User: The target is a MerR family transcriptional regulator from Pseudonocardiaceae.

Target sequence: MTYAIAQAAERSGLSIDTLRYYERIGLVEPPARDSGGRRSYTDEDLSWLEFLTKLRTTGMPIRMMREYAQLRMRGAGTNSRRRQILIDHRKDVLNRIAELQTCLEALNYKINLYDDMVQEASA

Starting minibinder sequence: SRLRERALEQLAFIKRKKKQYQKWIRDLRAEIGNDDDEDETEDSKESRVRSLRRRIKIYQRGVRMFDEMMAELRRIIREH

Folding the sequences together gives this model.
């Protein structure tokens, strides 16, 4: 099954401009073209785009995403290196979760204080 | 007062969060001493330990934040 660029963007959670950018910088191979010369994405292309979106959303720098993508394009001989990139990224993600958890606790505390102040003013 | 009652409830909640962070810190320290992966390289071990220590530091800052919150709540309780 194939998808036009607007469908690929919607399904992957990326803007059309981001899809073109990813092609330009080598995160994705240029997609096939249909009979009208338009970009045609496969299910495999969408699966890869969805994974790239997860890497980006979790804060992987574009440079590291490019290294991962280049290794993937070289095939199964790079599986060990690709695995290590993801392990290192996971460590960073866990540390960011800890930071966000602590920030969330500060927010919840302040929200509760404001709730008390509003209720006291309403009494 | 309702303000005092809510501050007491929040104080108890913050105490529980502090205990949770202290438990997470203990668990992370135990993980630093864990050498179960016999195939791990020295560079990989150093990177893993550095990441764990960074997370401990984050949670230690959280514990200090909770202590500050508790101090503020205790002032509210005294004043109301």

Advisor: Every structure and binding outcome here comes from prediction, not measurement.

User: Is binding to the target enhanced by the L3R, S47D, M65Y variant?

Advisor: No, it is predicted to be diminished. The binder's Arg3 trades leucine's packing on target Asp116 for a salt bridge with Glu120. Asp47 loses serine's hydrogen bond to target Lys91, and Tyr65 keeps methionine's contact with target Ala106 but not Thr102. Any of these losses could contribute. The starting design remains the baseline.

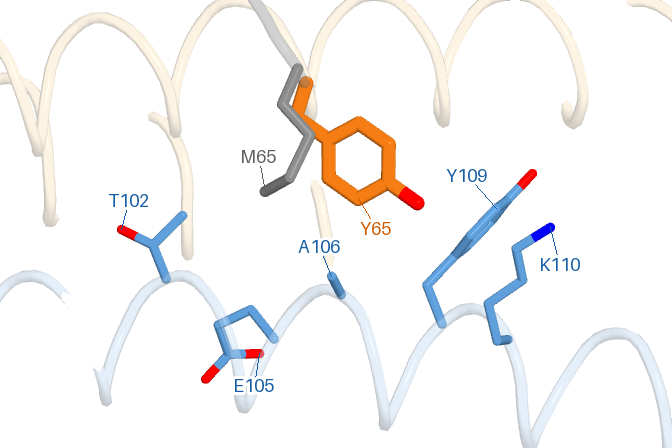
M65Y near target Thr102 and Ala106, with the old side chain gray, the new one orange and target residues blue. Throughout, dashed lines are the polar contacts of just the one model drawn; the text goes by what most predictions agree on, which may be fewer bonds.

User: Evaluate the effect of Q10H and S44E on the binder's affinity for the target.

Advisor: Predicted affinity increases. In the binder's first helix, His10 lies against target Asn112 as glutamine does, and its ring adds a hydrogen bond to the carboxylate of Asp116. In the second helix, Glu44 brushes target Gln84 and Lys91, where serine has no lasting contact. Both substitutions enter the baseline.

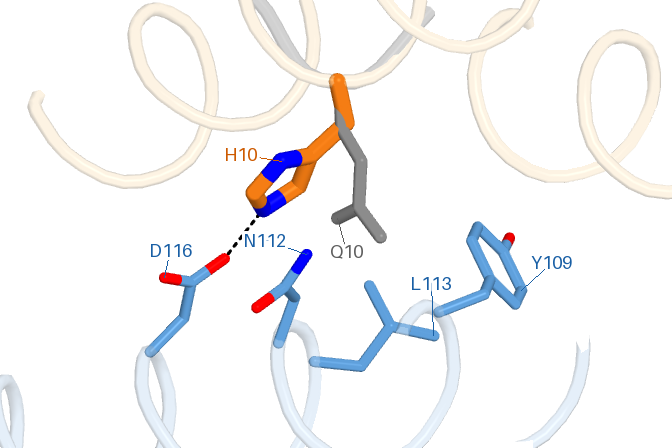
Q10H beside target Asn112 and Asp116.

User: Is binding better after F66A, E72D and L73Y, or not?

Advisor: Not better. It is predicted to be far worse. Trimming binder Phe66 to alanine removes its packing against target Glu105. Asp72 keeps the hydrogen bond to target Tyr109 but loses glutamate's packing there, while Tyr73 rests on that ring as leucine does. Thinner packing along the second helix may be responsible, though binder His10 also loses its bond to target Asp116.

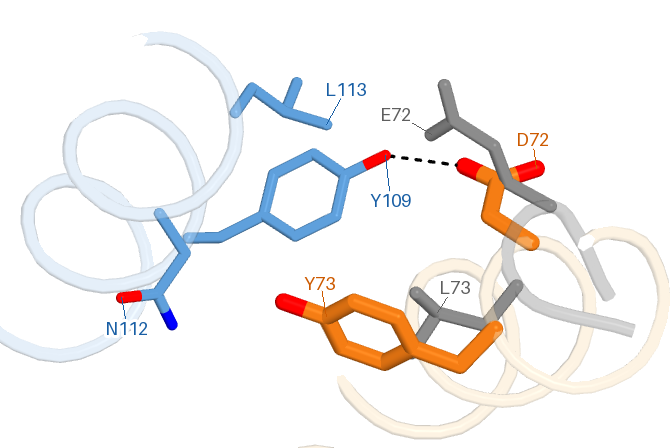
L73Y and E72D around target Tyr109 and Leu113.

User: What is the expected affinity change for the R48E, E72D variant?

Advisor: A decrease is expected. Binder Glu48 settles against target Lys91, which arginine only grazes, but Asp72 gives up both the hydrogen bond and the packing with target Tyr109. Aspartate is one carbon shorter than glutamate and misses that packing in both designs containing it, suggesting that reach matters here.

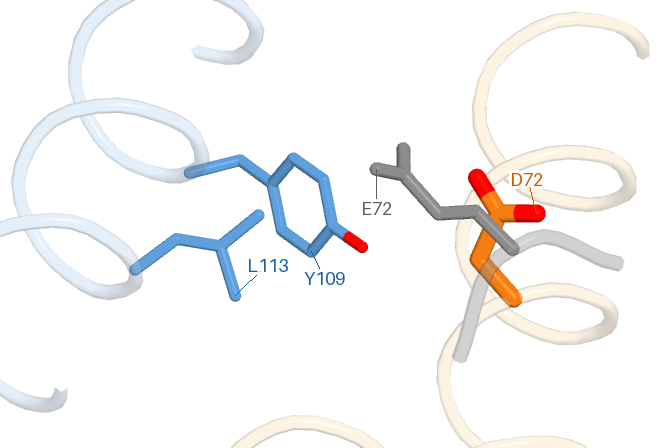
E72D near target Tyr109 and Leu113.

User: Relative to the baseline, would L3V with E44L be expected to raise or lower binding?

Advisor: Lower it, most likely, and by a lot. Binder Val3 packs against target Glu120 and Leu44 against target Gln84, where the old residues make only glancing contact. Binder Ser51 loses a hydrogen bond to target Asn95, but the contacts hardly explain so large a drop.

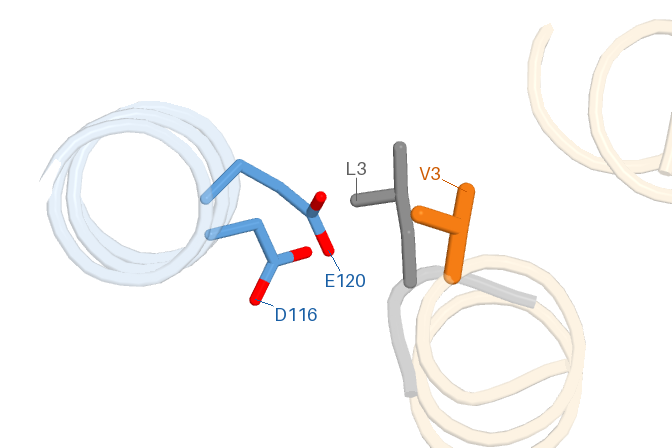
L3V beside target Asp116 and Glu120.

User: Is binding enhanced by the K17A, I58L variant?

Advisor: No, predicted binding is greatly diminished. Alanine cannot form binder Lys17's salt bridge with target Glu105, and leucine branches differently from Ile58, which sits against target Asn95, Ala98 and Glu99. The design has no reliable modelled position on the target, so its new contacts are unknown and neither substitution can be singled out.

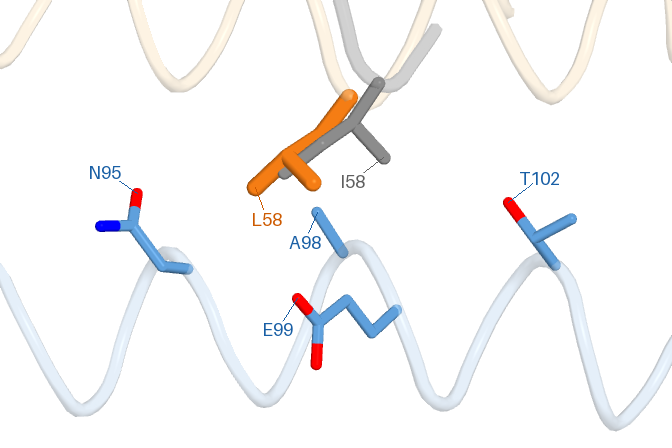
I58L among target Asn95, Ala98 and Glu99.

User: Evaluate the effect of I58A alone on affinity.

Advisor: Computed affinity decreases. Binder Ala58 only skims target Asn95, Ala98 and Glu99, and the binder's Ser51 and Arg55 lose their hydrogen bonds to that asparagine. Isoleucine's nonpolar bulk probably fills the space against the target helix and steadies the polar contacts nearby.

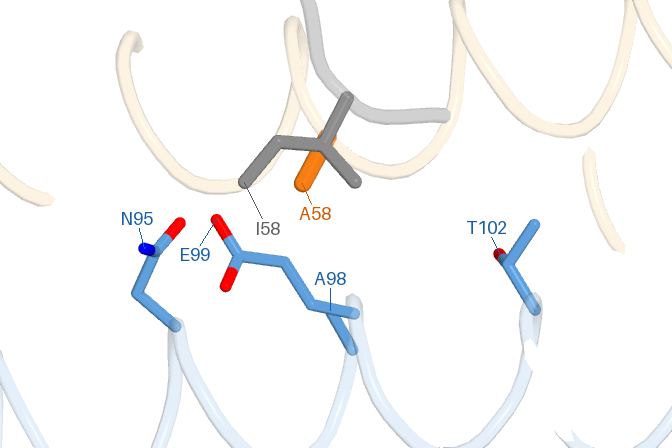
I58A facing target Asn95, Ala98, Glu99 and Thr102.

User: Is binding better after R2F, F13Y and S51A, or not?

Advisor: Better, yes, by prediction. Binder Phe2 lays its ring against target Asp116, Gln119 and Glu120, an area arginine scarcely reaches. Tyr13, with its added hydroxyl, turns a faint contact with target Glu105 into a hydrogen bond. Ala51 keeps serine's packing on target Lys91 and bonds to Asn95 through its own backbone. The credit cannot be divided, and all three join the baseline.

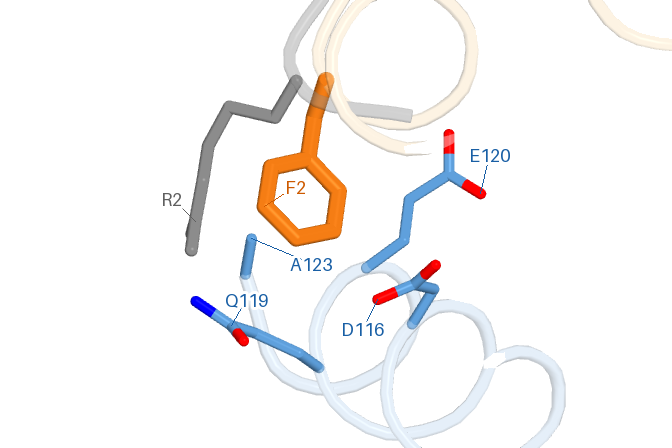
R2F beside target Asp116, Gln119 and Glu120.

User: What is the expected affinity change for Y21F?

Advisor: A predicted decrease. Binder Phe21 still touches target Thr102 but lacks the hydroxyl with which tyrosine hydrogen-bonds to it. The binder's Ala51 and Arg55 also lose their bonds to target Asn95. Since only the hydroxyl is removed, it probably helps hold the helices in alignment.

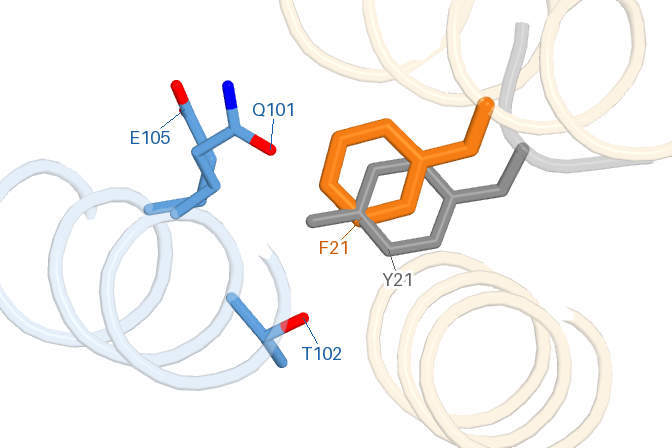
Y21F near target Gln101, Thr102 and Glu105.

User: Would F2N, L3M and H10L together raise or lower binding relative to the baseline?

Advisor: Lower it, the prediction suggests. Binder Asn2 loses phenylalanine's contacts altogether, and Met3 keeps leucine's contact with target Asp116 but not Glu120. Leu10 packs against target Tyr109 and Asn112 but cannot make histidine's hydrogen bond to Asp116. Together these changes plausibly loosen this end of the first helix.

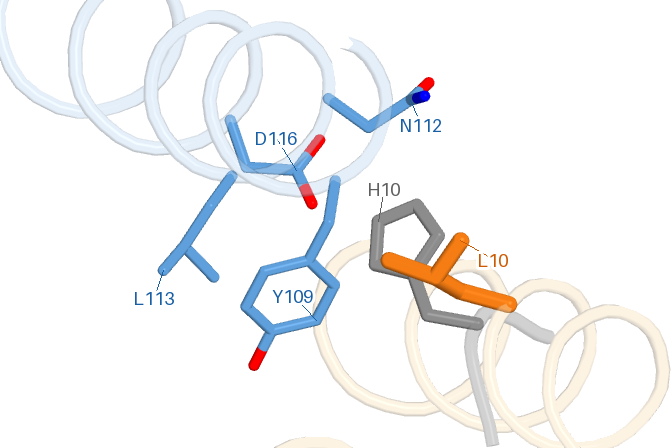
H10L among target Tyr109, Asn112 and Asp116.

User: Is binding enhanced by the T41S, D43E, Q60E variant?

Advisor: No, predicted binding is essentially unaltered. Binder position 41 lies in the loop, and 43 and 60 in the second helix. None makes a lasting target contact before or after, which probably explains the indifference. The baseline stays as it is.

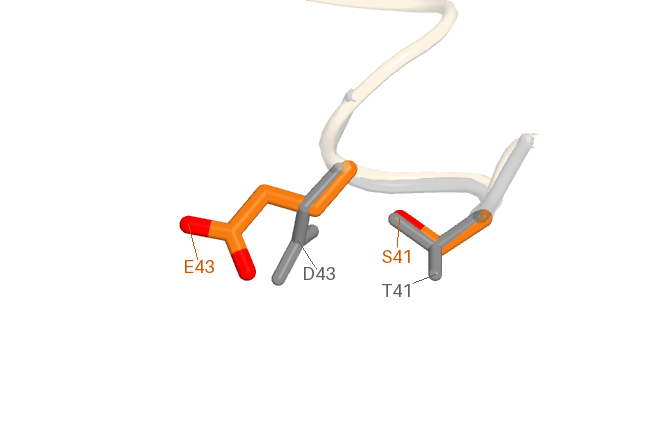
T41S and D43E on the binder, with no target residue close enough to show.

User: Evaluate the effect of L3M, R6H and Y21E on affinity.

Advisor: Predicted affinity decreases sharply. In the baseline, binder Leu3 packs against target Asp116 and Glu120, Arg6 forms a salt bridge with target Asp116, and Tyr21 bonds to target Thr102. This design cannot be placed reliably, leaving its contacts unknown. Losing a positive charge and adding a negative one may suit this acidic surface poorly.

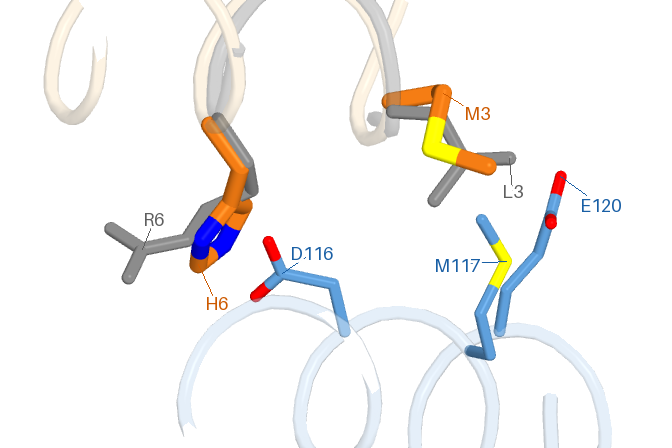
L3M and R6H laid onto the baseline pose, near target Asp116 and Glu120.

User: Is binding better after L28A, or not?

Advisor: Better, yes, as modelled. Neither leucine nor alanine at this first-helix position holds a contact with the target. Elsewhere, binder Ser47 gains a hydrogen bond to target Asp88, Arg55 one to the backbone of target Leu94, and Arg61 a salt bridge with target Glu99, while binder Tyr59 stops packing against target Ala98. The smaller side chain may let the binder's helices settle differently. L28A is carried forward.

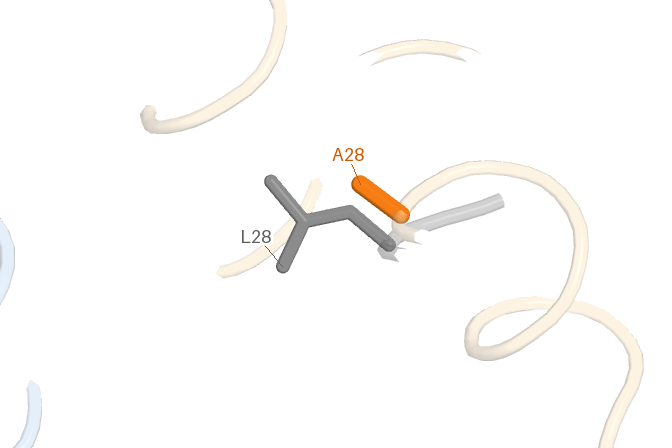
L28A on the binder, with no target residue close enough to show.

User: What is the expected affinity change for E44A with E72M?

Advisor: A large decrease is expected. Binder Ala44 nearly loses touch with target Gln84, where glutamate packs. Met72 retains neither glutamate's hydrogen bond nor its packing with target Tyr109, whose hydroxyl probably prefers a carboxylate partner. Hydrogen bonds to target Lys91 and Leu94 also disappear.

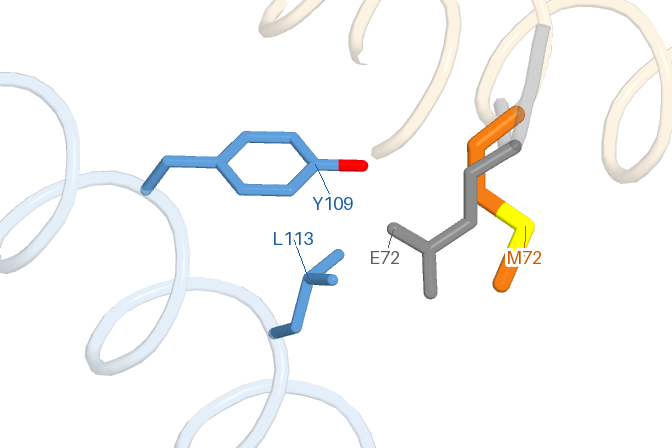
E72M near target Tyr109 and Leu113.

User: Relative to the baseline, would E44S be expected to raise or lower binding?

Advisor: Neither; predicted binding stays about the same. Binder Ser44 only brushes target Gln84 and Lys91, so glutamate's packing on Gln84 appears dispensable. That hints that E72M drives the previous loss and Q10H the earlier gain, although neither is tried alone. The baseline keeps Glu44.

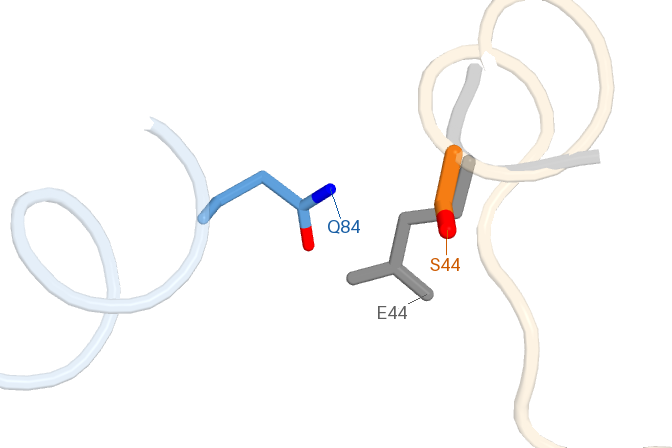
E44S beside target Gln84.

User: Is binding enhanced by the G62E, F66Y variant?

Advisor: No, it is predicted to be severely diminished. In the baseline, binder Gly62 lies just within reach of target Thr102, and Phe66 rests on target Glu105. No dependable arrangement emerges for this design. Glutamate might crowd the space glycine leaves and repel nearby acids, but the added hydroxyl at 66 could also contribute.

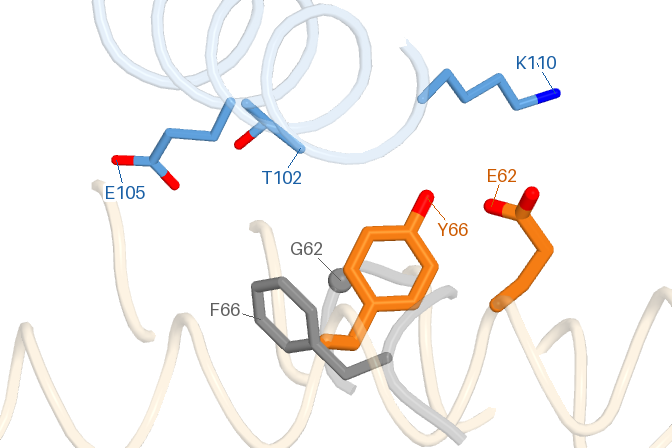
F66Y and G62E near target Thr102, Glu105 and Lys110.

User: Evaluate the effect of R54F, I58H and M69I on affinity.

Advisor: Computed affinity decreases greatly. Binder Phe54 lies against target Asn95 and Glu99 but forfeits arginine's salt bridge with Asp92. Ile69 still touches target Tyr109 but loses methionine's backbone hydrogen bond to it and the packing on Ala106. His58 adds hydrogen bonds to target Thr102 and the Ala98 backbone, which isoleucine cannot offer, yet these apparently fail to offset the losses.

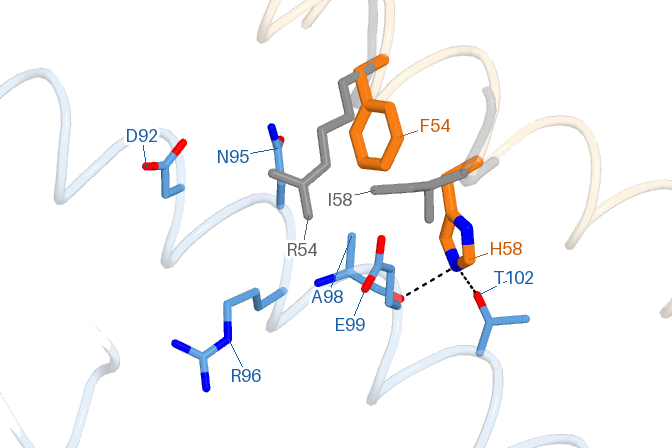
I58H and R54F among target Asp92, Asn95, Ala98, Glu99 and Thr102.

User: Which design is best overall?

Advisor: The one carrying R2F, Q10H, F13Y, L28A, S44E and S51A. It is predicted to bind far better than the starting design, with a confidently modelled interface.

Final sequence: SFLRERALEHLAYIKRKKKQYQKWIRDARAEIGNDDDEDETEDEKESRVRALRRRIKIYQRGVRMFDEMMAELRRIIREH

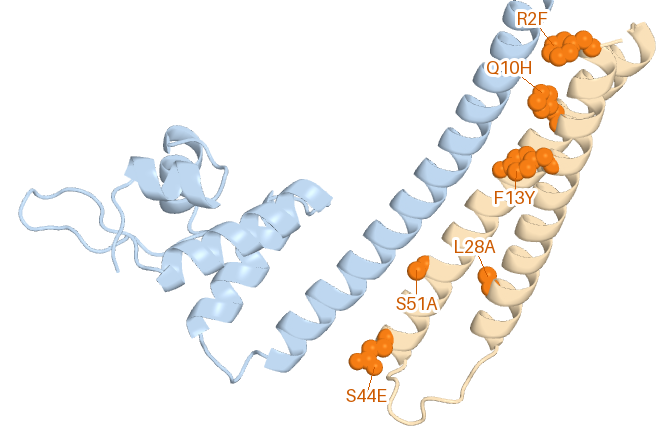
The final complex, with the target pale blue, the binder pale orange and side chains that differ from the start as orange spheres.

User: What does this target want from a binder?

Advisor: The predictions favor two helices covering the target's largely acidic stretch from Gln84 to Glu120. Single substitutions give the clearest evidence: a tyrosine hydroxyl at binder position 21 for target Thr102, isoleucine's bulk at 58 against target Asn95, Ala98 and Glu99, and a small alanine at 28, off the interface.

Combined substitutions support the rest less directly. They favor positive binder residues opposite target acids: Arg6 with Asp116, Lys17 with Glu105, and Arg54 with Asp92. The binder's His10 and Tyr13 supply hydrogen bonds to target Asp116 and Glu105, and its Glu72 offers a long carboxylate to target Tyr109. Packing comes from the binder's aromatic Phe2 and Phe66 and its flexible Met65 and Met69.

Binder positions 41, 43, 44 and 60 tolerate the polar replacements tried. The predictions argue against shortening or neutralizing Glu72, trimming the packing residues, giving up those salt bridges, or placing acids at binder positions 21 and 62, near an already negative surface.